# Fitting a minibinder to a carboxymuconolactone decarboxylase family protein

Let's begin with a phenylalanine near the target's C-terminus, an aromatic ring that follows closely on two aspartates. It belongs to a largely helical site on a carboxymuconolactone decarboxylase family protein from Bacteroidota.

Here is the target: MLDDYVAAYNSFRANSGFTPQEQEVVFLSIAYVNNCTYCMAAHSFVGDNMTHVPVEVTDAIRSNSDIPDVKLKALSLFAKSVTMNRGLPTETDIENFLSAGYTQNHILAVISGVGVKTMSNYFNHIFNTPIDDAFKGRVWEKN

And here is our starting 65-residue minibinder: RLDVEALKEELAEKQRRYYSEKYADEGIYAVAEYDEEIGAYVVNLYNEDDDDGDPLMTIPVALFG

Predicted complex (target, then binder):
């Protein structure tokens, strides 16, 4: 399982066609829907320090509030819809995603991201993974 | 209970190998270590030709994150 996860995770980072900011938005949005406290903390930290997601975007995802970037909002809404609806987004969800400037290849990339994060979210739920000291400044609970 | 710390170490080594292979042709090598200042395992990328240099990049390794 570790080999499969690492290969999929690294392929998403390298080949998704998303910017580093967009990659983190996808991961944060999926973790929000799946209620993974570990992944929310980890990817908030990575967004703040490595991929440089604007804090207001990260905080909007964490609180399920309006994201102050039209394109990142469309990306987050699509990732949340695919995750929440078990791969069955509406035609309107797809239309909104494409209209924001994303492509069919980005749809495939979101599907890949859902697979990657579902593996990590489920692992961290089942094994109650302790939050690393690095991530403790961004601990999250869904309201 | 599963040994989560052993899994974090194993994941860090897999990421070290991934980055080492990815950048082998560019004169860059990878080191996996626990970084006390950051508070997590990291993979540090170094230039082979710069023995005294800081890492080119530090990549935190979250367990399944």
């Amino acid at each position: 399982m570790l080999d499969d996860y690492v290969a999929a995770y690294n392929s998403f980072r390298a080949n998704s066609g998303f910017t580093p900011q967009e990659q983190e938005v996808v991961f944060l949005s999926i973790a929000y829907v799946n209620n993974c406290t570990y992944c929310m903390a980890a990817h908030s930290f990575v967004g703040d320090n490595m991929t440089h997601v604007p804090v207001e975007v990260t905080d909007a995802i964490r609180s399920n509030s309006d994201i102050p970037d039209v394109k990142l909002k469309a990306l987050s809404l699509f990732a949340k819809s695919v995750t929440m609806n078990r791969g069955l987004p509406t035609e309107t969800d797809i239309e909104n995603f494409l209209s924001a400037g994303y492509t069919q290849n980005h749809i495939l990339a979101v599907i890949s991201g859902v697979g990657v994060k579902t593996m990590s979210n489920y692992f961290n739920h089942i094994f109650n993974t302790p939050i690393d000291d690095a991530f403790k400044g961004r601990v999250w609970e869904k309201n | 209970r599963l040994d989560v710390e052993a899994l974090k170490e194993e994941l860090a080594e897999k990421q070290r190998r991934y980055y080492s292979e990815k950048y082998a042709d560019e004169g860059i090598y990878a080191v996996a270590e626990y970084d006390e200042e950051i508070g997590a395992y990291v993979v540090n990328l170094y230039n082979e030709d710069d023995d005294d240099g800081d890492p080119l990049m530090t990549i935190p390794v979250a367990l399944f994150g």

The binder meets the site mainly through its first helix and its C-terminal tail. Every structure and binding effect we discuss is computed, not measured.

## 1. Glu10Met/Pro60Met

Binder Glu10, in the first helix, rests on target Leu2, and binder Pro60, in the third strand, on target Met50. Replacing both is predicted to be neutral. Met10 keeps its partner, while Met60 adds target Phe45, Val46 and Phe135 without net benefit.

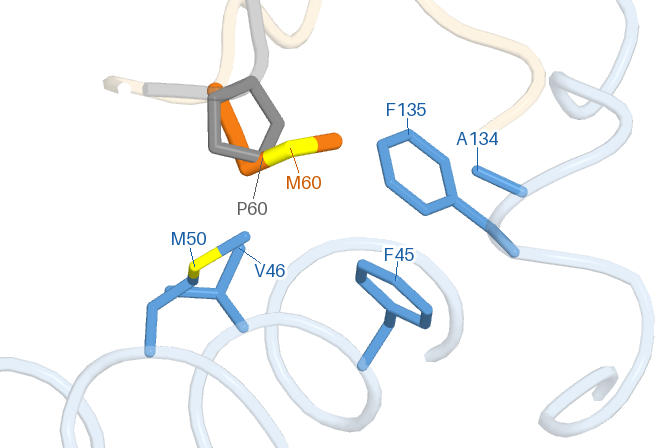
Pro60Met near target Phe45, Met50 and Phe135, with the old side chain gray, the new orange and target residues blue. The close-ups each come from a single predicted structure, whose polar contacts are dashed; a bond that most other predictions lack is treated as absent in the text.

## 2. Ala62Pro/Phe64Asn

In the binder's tail, Ala62 touches target Tyr38 and Phe135, while Phe64 lies among target Met1, Leu2, Tyr5, Ser120 and Phe123. Predicted affinity holds steady. Pro62 moves to target Tyr5 and Tyr9, and Asn64 to Phe135, so rearrangement may offset the lost ring.

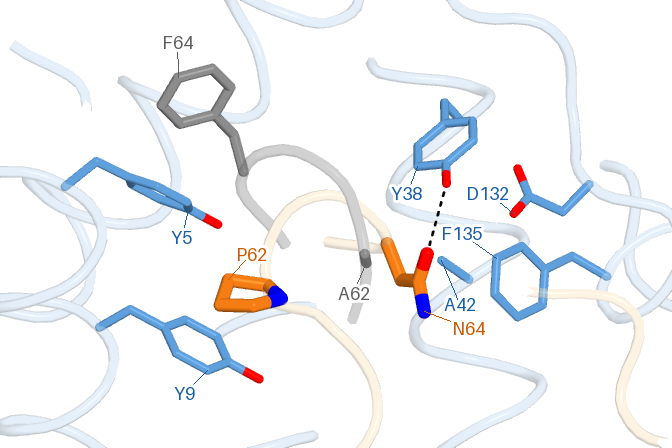
Ala62Pro/Phe64Asn near target Tyr5, Tyr9 and Phe135, with the old binder overlaid on the new pose.

## 3. Phe64Leu

Now only that ring beside target Tyr5 and Phe123 changes. This design is predicted to bind about equally well. Leu64 meets target Tyr38 and its backbone hydrogen-bonds to Asn124, again suggesting an adaptable tail.

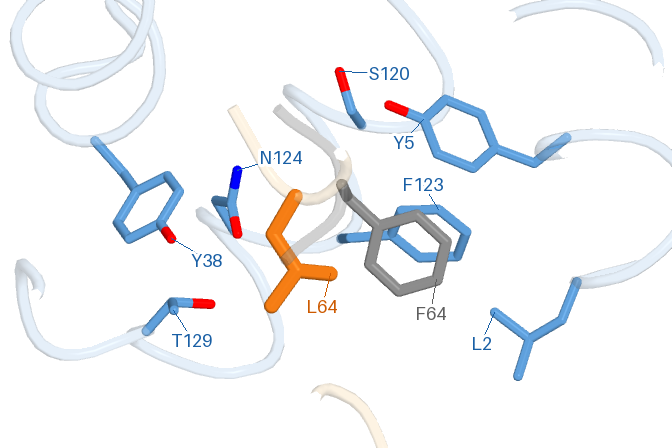
Phe64Leu with target Tyr38, Phe123 and Asn124.

## 4. Val4His

Early in the binder's helix, Val4 only grazes target Thr129 and Pro130. Predicted affinity rises, giving us a new running best. His4 settles against both and against target Phe127, hydrogen-bonding to the Phe127 backbone. A polar ring probably suits this spot by offering both surface and a bonding partner.

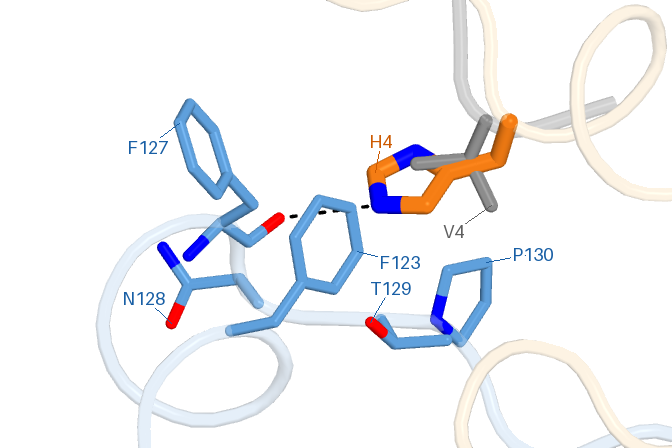
Val4His beside target Phe127, Thr129 and Pro130.

## 5. Lys14Tyr

Further along the helix, Lys14 lies across target Leu2 and Val6 and forms a salt bridge with Asp3. Tyrosine makes a poorer predicted binder. It touches Asp3 and Val6 but carries no charge, which is the likely cost.

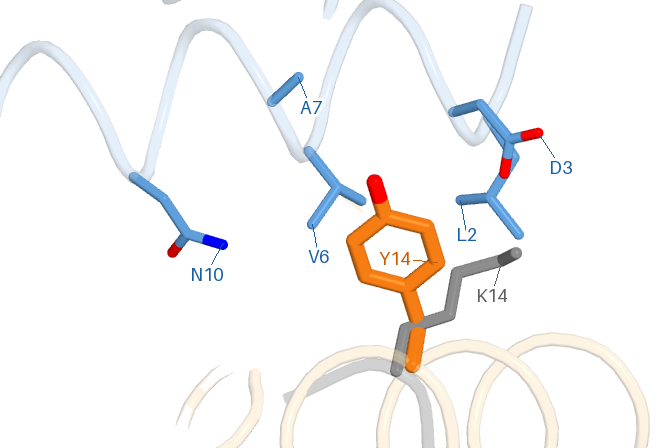
Lys14Tyr near target Leu2, Asp3 and Val6.

## 6. Leu11Phe

The helix's Leu11 scarcely reaches target Leu2 and Val6. Phenylalanine is predicted to be neutral, so it is not kept. The ring engages both, plus target Tyr5, but binder Leu63 leaves target Phe123 and Thr129, perhaps cancelling the gain.

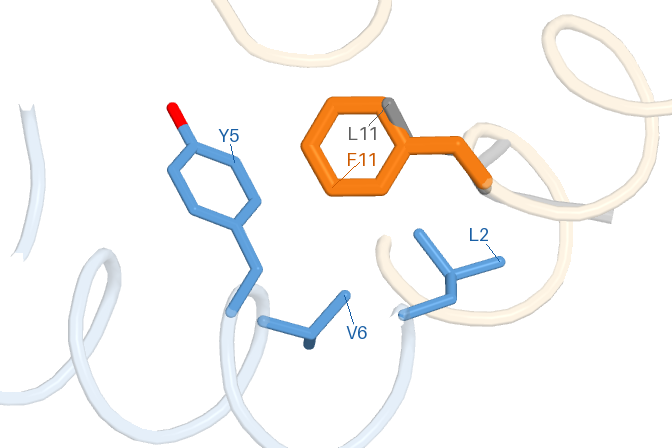
Leu11Phe facing target Leu2, Tyr5 and Val6.

## 7. His4Tyr/Ala62Pro

Binder His4 bonds to the target's Phe127 backbone, and binder Ala62 touches Tyr38 and Phe135. These substitutions are expected to reduce affinity. Tyr4 still touches Phe127 but loses the bond; Pro62 trades target Tyr38 for Val46, and binder Leu63 loses its bond to Tyr38. Either substitution could be responsible.

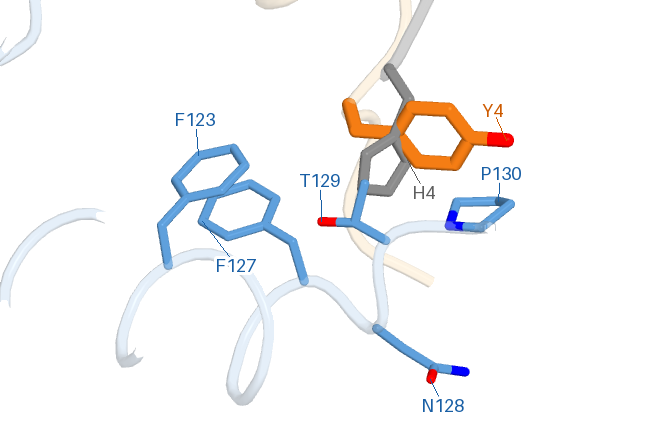
His4Tyr beside target Phe127 and Pro130.

## 8. Leu11Phe/Pro60Val

Binder Leu11 skims target Leu2 and Val6, while binder Pro60 now touches Phe45 and Met50. The pair is predicted to bind better and becomes the running best. Phe11 sits as in design 6, and Val60 adds target Phe135. Since Phe11 alone looks neutral, valine's fit to this hydrophobic patch probably makes the difference, possibly with Phe11's help.

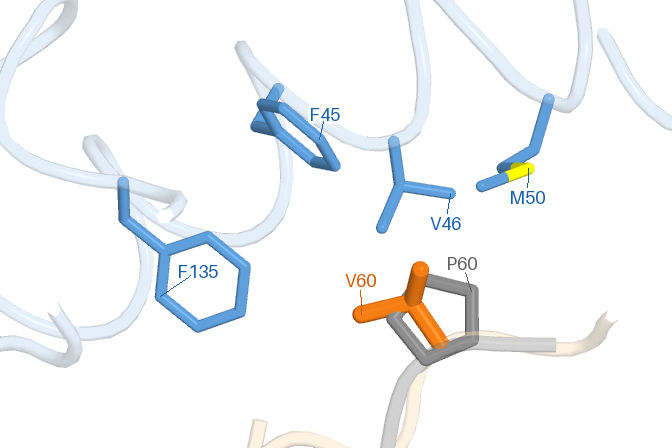
Pro60Val among target Phe45, Met50 and Phe135.

## 9. Lys14Asn/Thr58Asp

Binder Lys14 pairs with target Asp3, and Thr58, in the binder's third strand, brushes target Met50. Predicted affinity falls sharply. Asn14 retains only target Val6, and Asp58 stays peripheral. We can suspect the lost salt bridge, though the added negative charge may contribute.

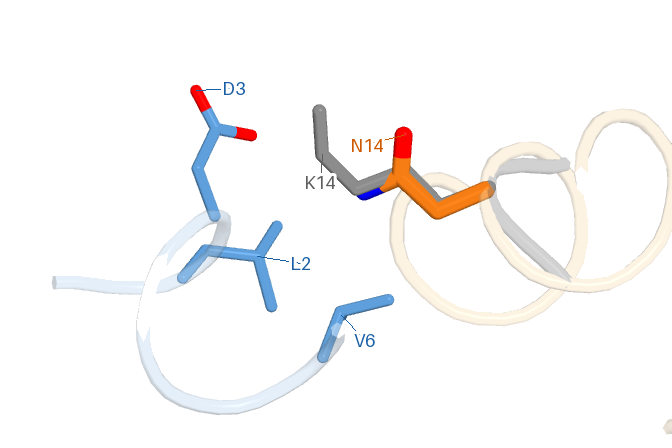
Lys14Asn with target Leu2, Asp3 and Val6.

## 10. Lys14Gln/Tyr18Phe

Here the salt-bridging lysine changes along with its helix neighbour Tyr18, which leans on target Asn10. The result is a far poorer predicted binder. Gln14 hydrogen-bonds to target Asp3, and Phe18 still meets Asn10. A neutral bond may not replace a charge pair, but the missing hydroxyl could also matter.

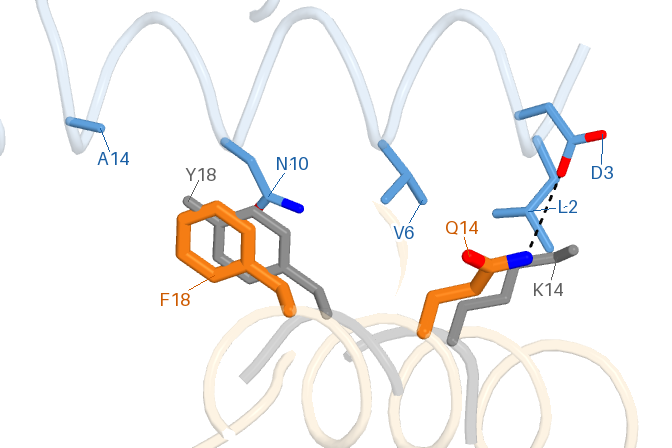
Lys14Gln/Tyr18Phe near target Asp3, Val6 and Asn10.

## 11. Leu7Met

In the running best, helix residue Leu7 has only marginal contact with target Phe123. Predicted affinity is essentially unchanged. Flexible methionine reaches the ring more fully, apparently to little effect.

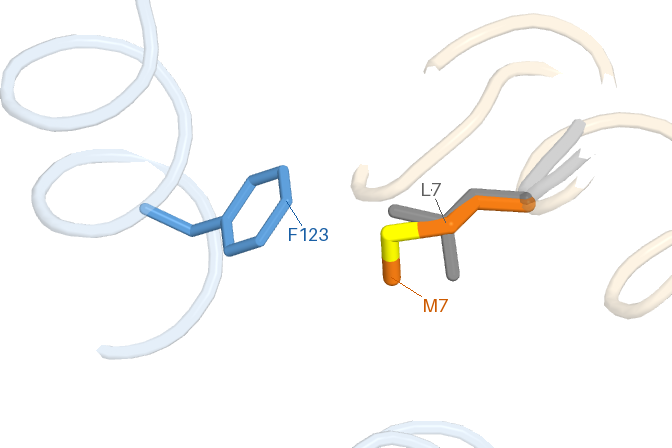
Leu7Met beside target Phe123.

## 12. Tyr18Ser

Binder Tyr18 covers target Asn10. Serine here is predicted to be deleterious. It hardly reaches Asn10, suggesting that the ring supplies useful packing even against a polar residue.

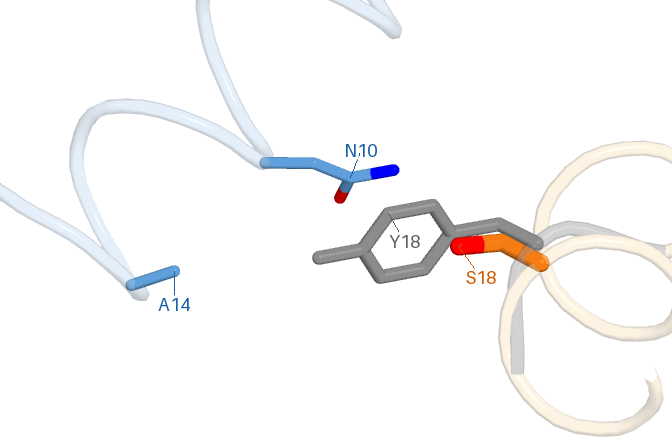
Tyr18Ser with target Asn10 and Ala14.

## 13. Ala62Asn/Gly65Leu

Binder Ala62 touches target Tyr38 and Phe135, while the terminal Gly65 hydrogen-bonds to the target through its backbone. This design is predicted to bind worse. Asn62 bonds to target Asp132 and Leu65 meets Ala42 and Phe135, but binder Lys8 and Gly39 lose bonds to target Pro130 and Asp133. The bulkier tail may nudge the binder out of place.

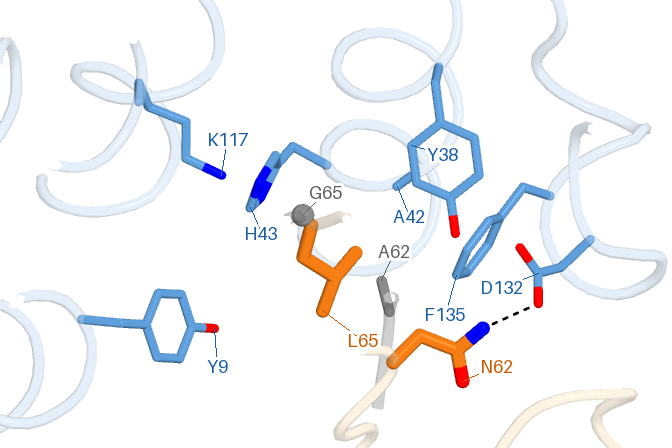
Ala62Asn/Gly65Leu among target Ala42, Asp132 and Phe135.

## 14. Glu10Ile

Back on the helix, Glu10 lies against target Leu2. Isoleucine is expected to reduce affinity greatly. It almost loses Leu2, and the same Lys8 and Gly39 bonds disappear. Methionine seems tolerated in design 1, so a long, flexible side chain may matter more than charge.

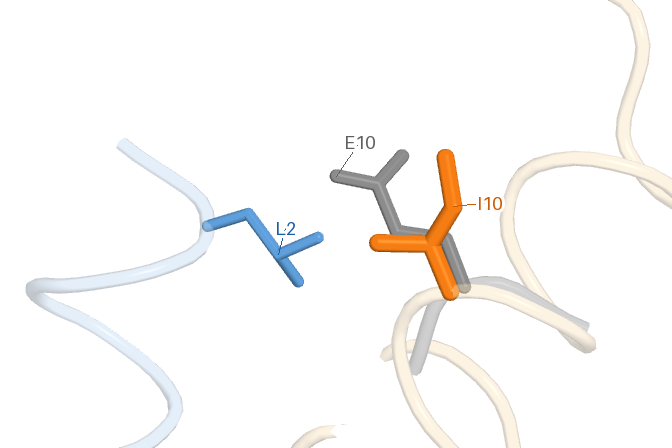
Glu10Ile next to target Leu2.

## 15. Leu2Phe/Ala62Pro

The binder's own Leu2, in its N-terminal loop, touches target Phe123 and Phe127; its Ala62 touches Tyr38 and Phe135. We get a better predicted binder, and both substitutions carry forward. Phe2 meets the same two rings, Pro62 adds target Ala42, and binder Leu63 regains Phe123. Aromatic packing and a stiffer tail may both help, but neither is tested alone.

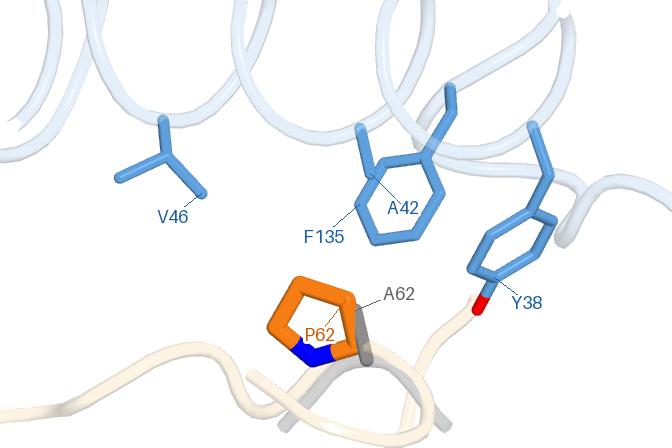
Ala62Pro among target Tyr38, Ala42 and Phe135.

## 16. Asn47Asp/Phe64Leu

Asn47, in the binder's second strand, has no lasting target partner; binder Phe64 contacts target Leu2, Tyr5, Ser120 and Phe123. The pair is predicted to be neutral. Asp47 stays unengaged, and Leu64 keeps all of those partners but Leu2, which apparently suffices.

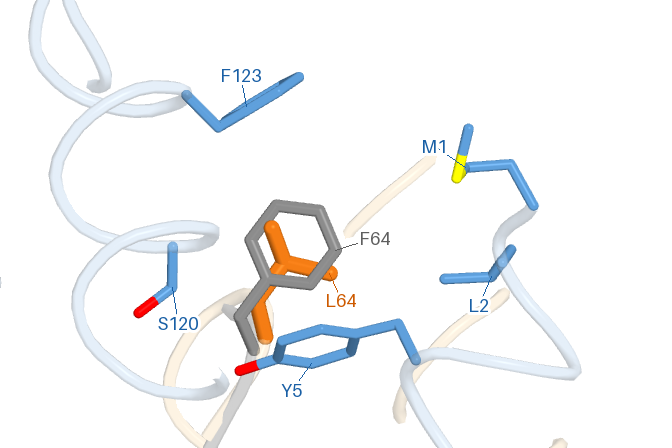
Phe64Leu near target Tyr5, Ser120 and Phe123.

## 17. Glu37Lys/Phe64Leu

The same tail substitution accompanies a charge reversal at Glu37, a binder loop residue without stable target contact. Predicted affinity stays level. Leu64 again meets target Tyr5, Ser120 and Phe123, and Lys37 finds no partner, which may explain the indifference to charge.

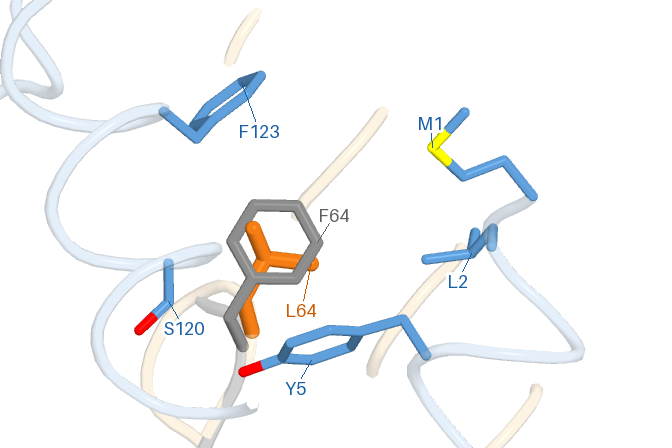
Phe64Leu with target Leu2, Tyr5 and Phe123.

## What this target wants

The overall best is design 15, which carries Leu2Phe/Val4His/Leu11Phe/Pro60Val/Ala62Pro and is predicted to bind far better than the start.

Here is its sequence: RFDHEALKEEFAEKQRRYYSEKYADEGIYAVAEYDEEIGAYVVNLYNEDDDDGDPLMTIVVPLFG

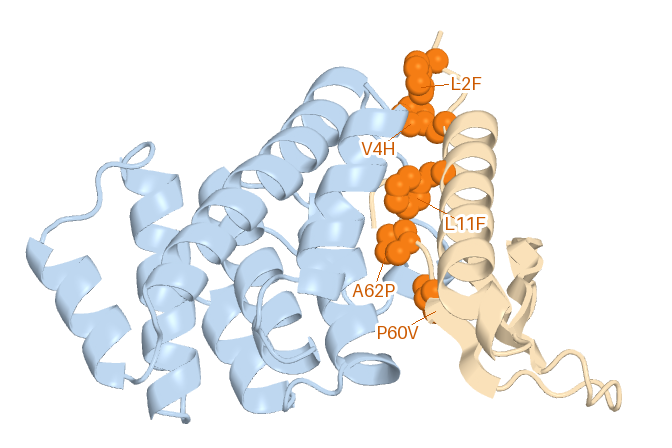
The final complex, with the target pale blue, the binder pale orange and substituted side chains as orange spheres.

Along the binder's helix, the predictions favor histidine at 4 for the target's Phe127 backbone, a long side chain at 10 for target Leu2, lysine at 14 for Asp3, and a ring at 18 over Asn10. Binder Lys8 and Gly39 hold the target's stretch from Pro130 to Ala134.

For the hydrophobic surfaces, they favor compact residues at binder positions 60 and 62 around target Phe135, the ring we began with. These gains come alongside phenylalanines at 11, facing target Tyr5 and Val6, and at 2, facing Phe123 and Phe127. Position 64 is forgiving.

They argue against removing the charge at 14, shrinking 18, putting isoleucine at 10, or enlarging 62 and 65 together. And as the methionines show us, extra contact alone need not raise predicted affinity.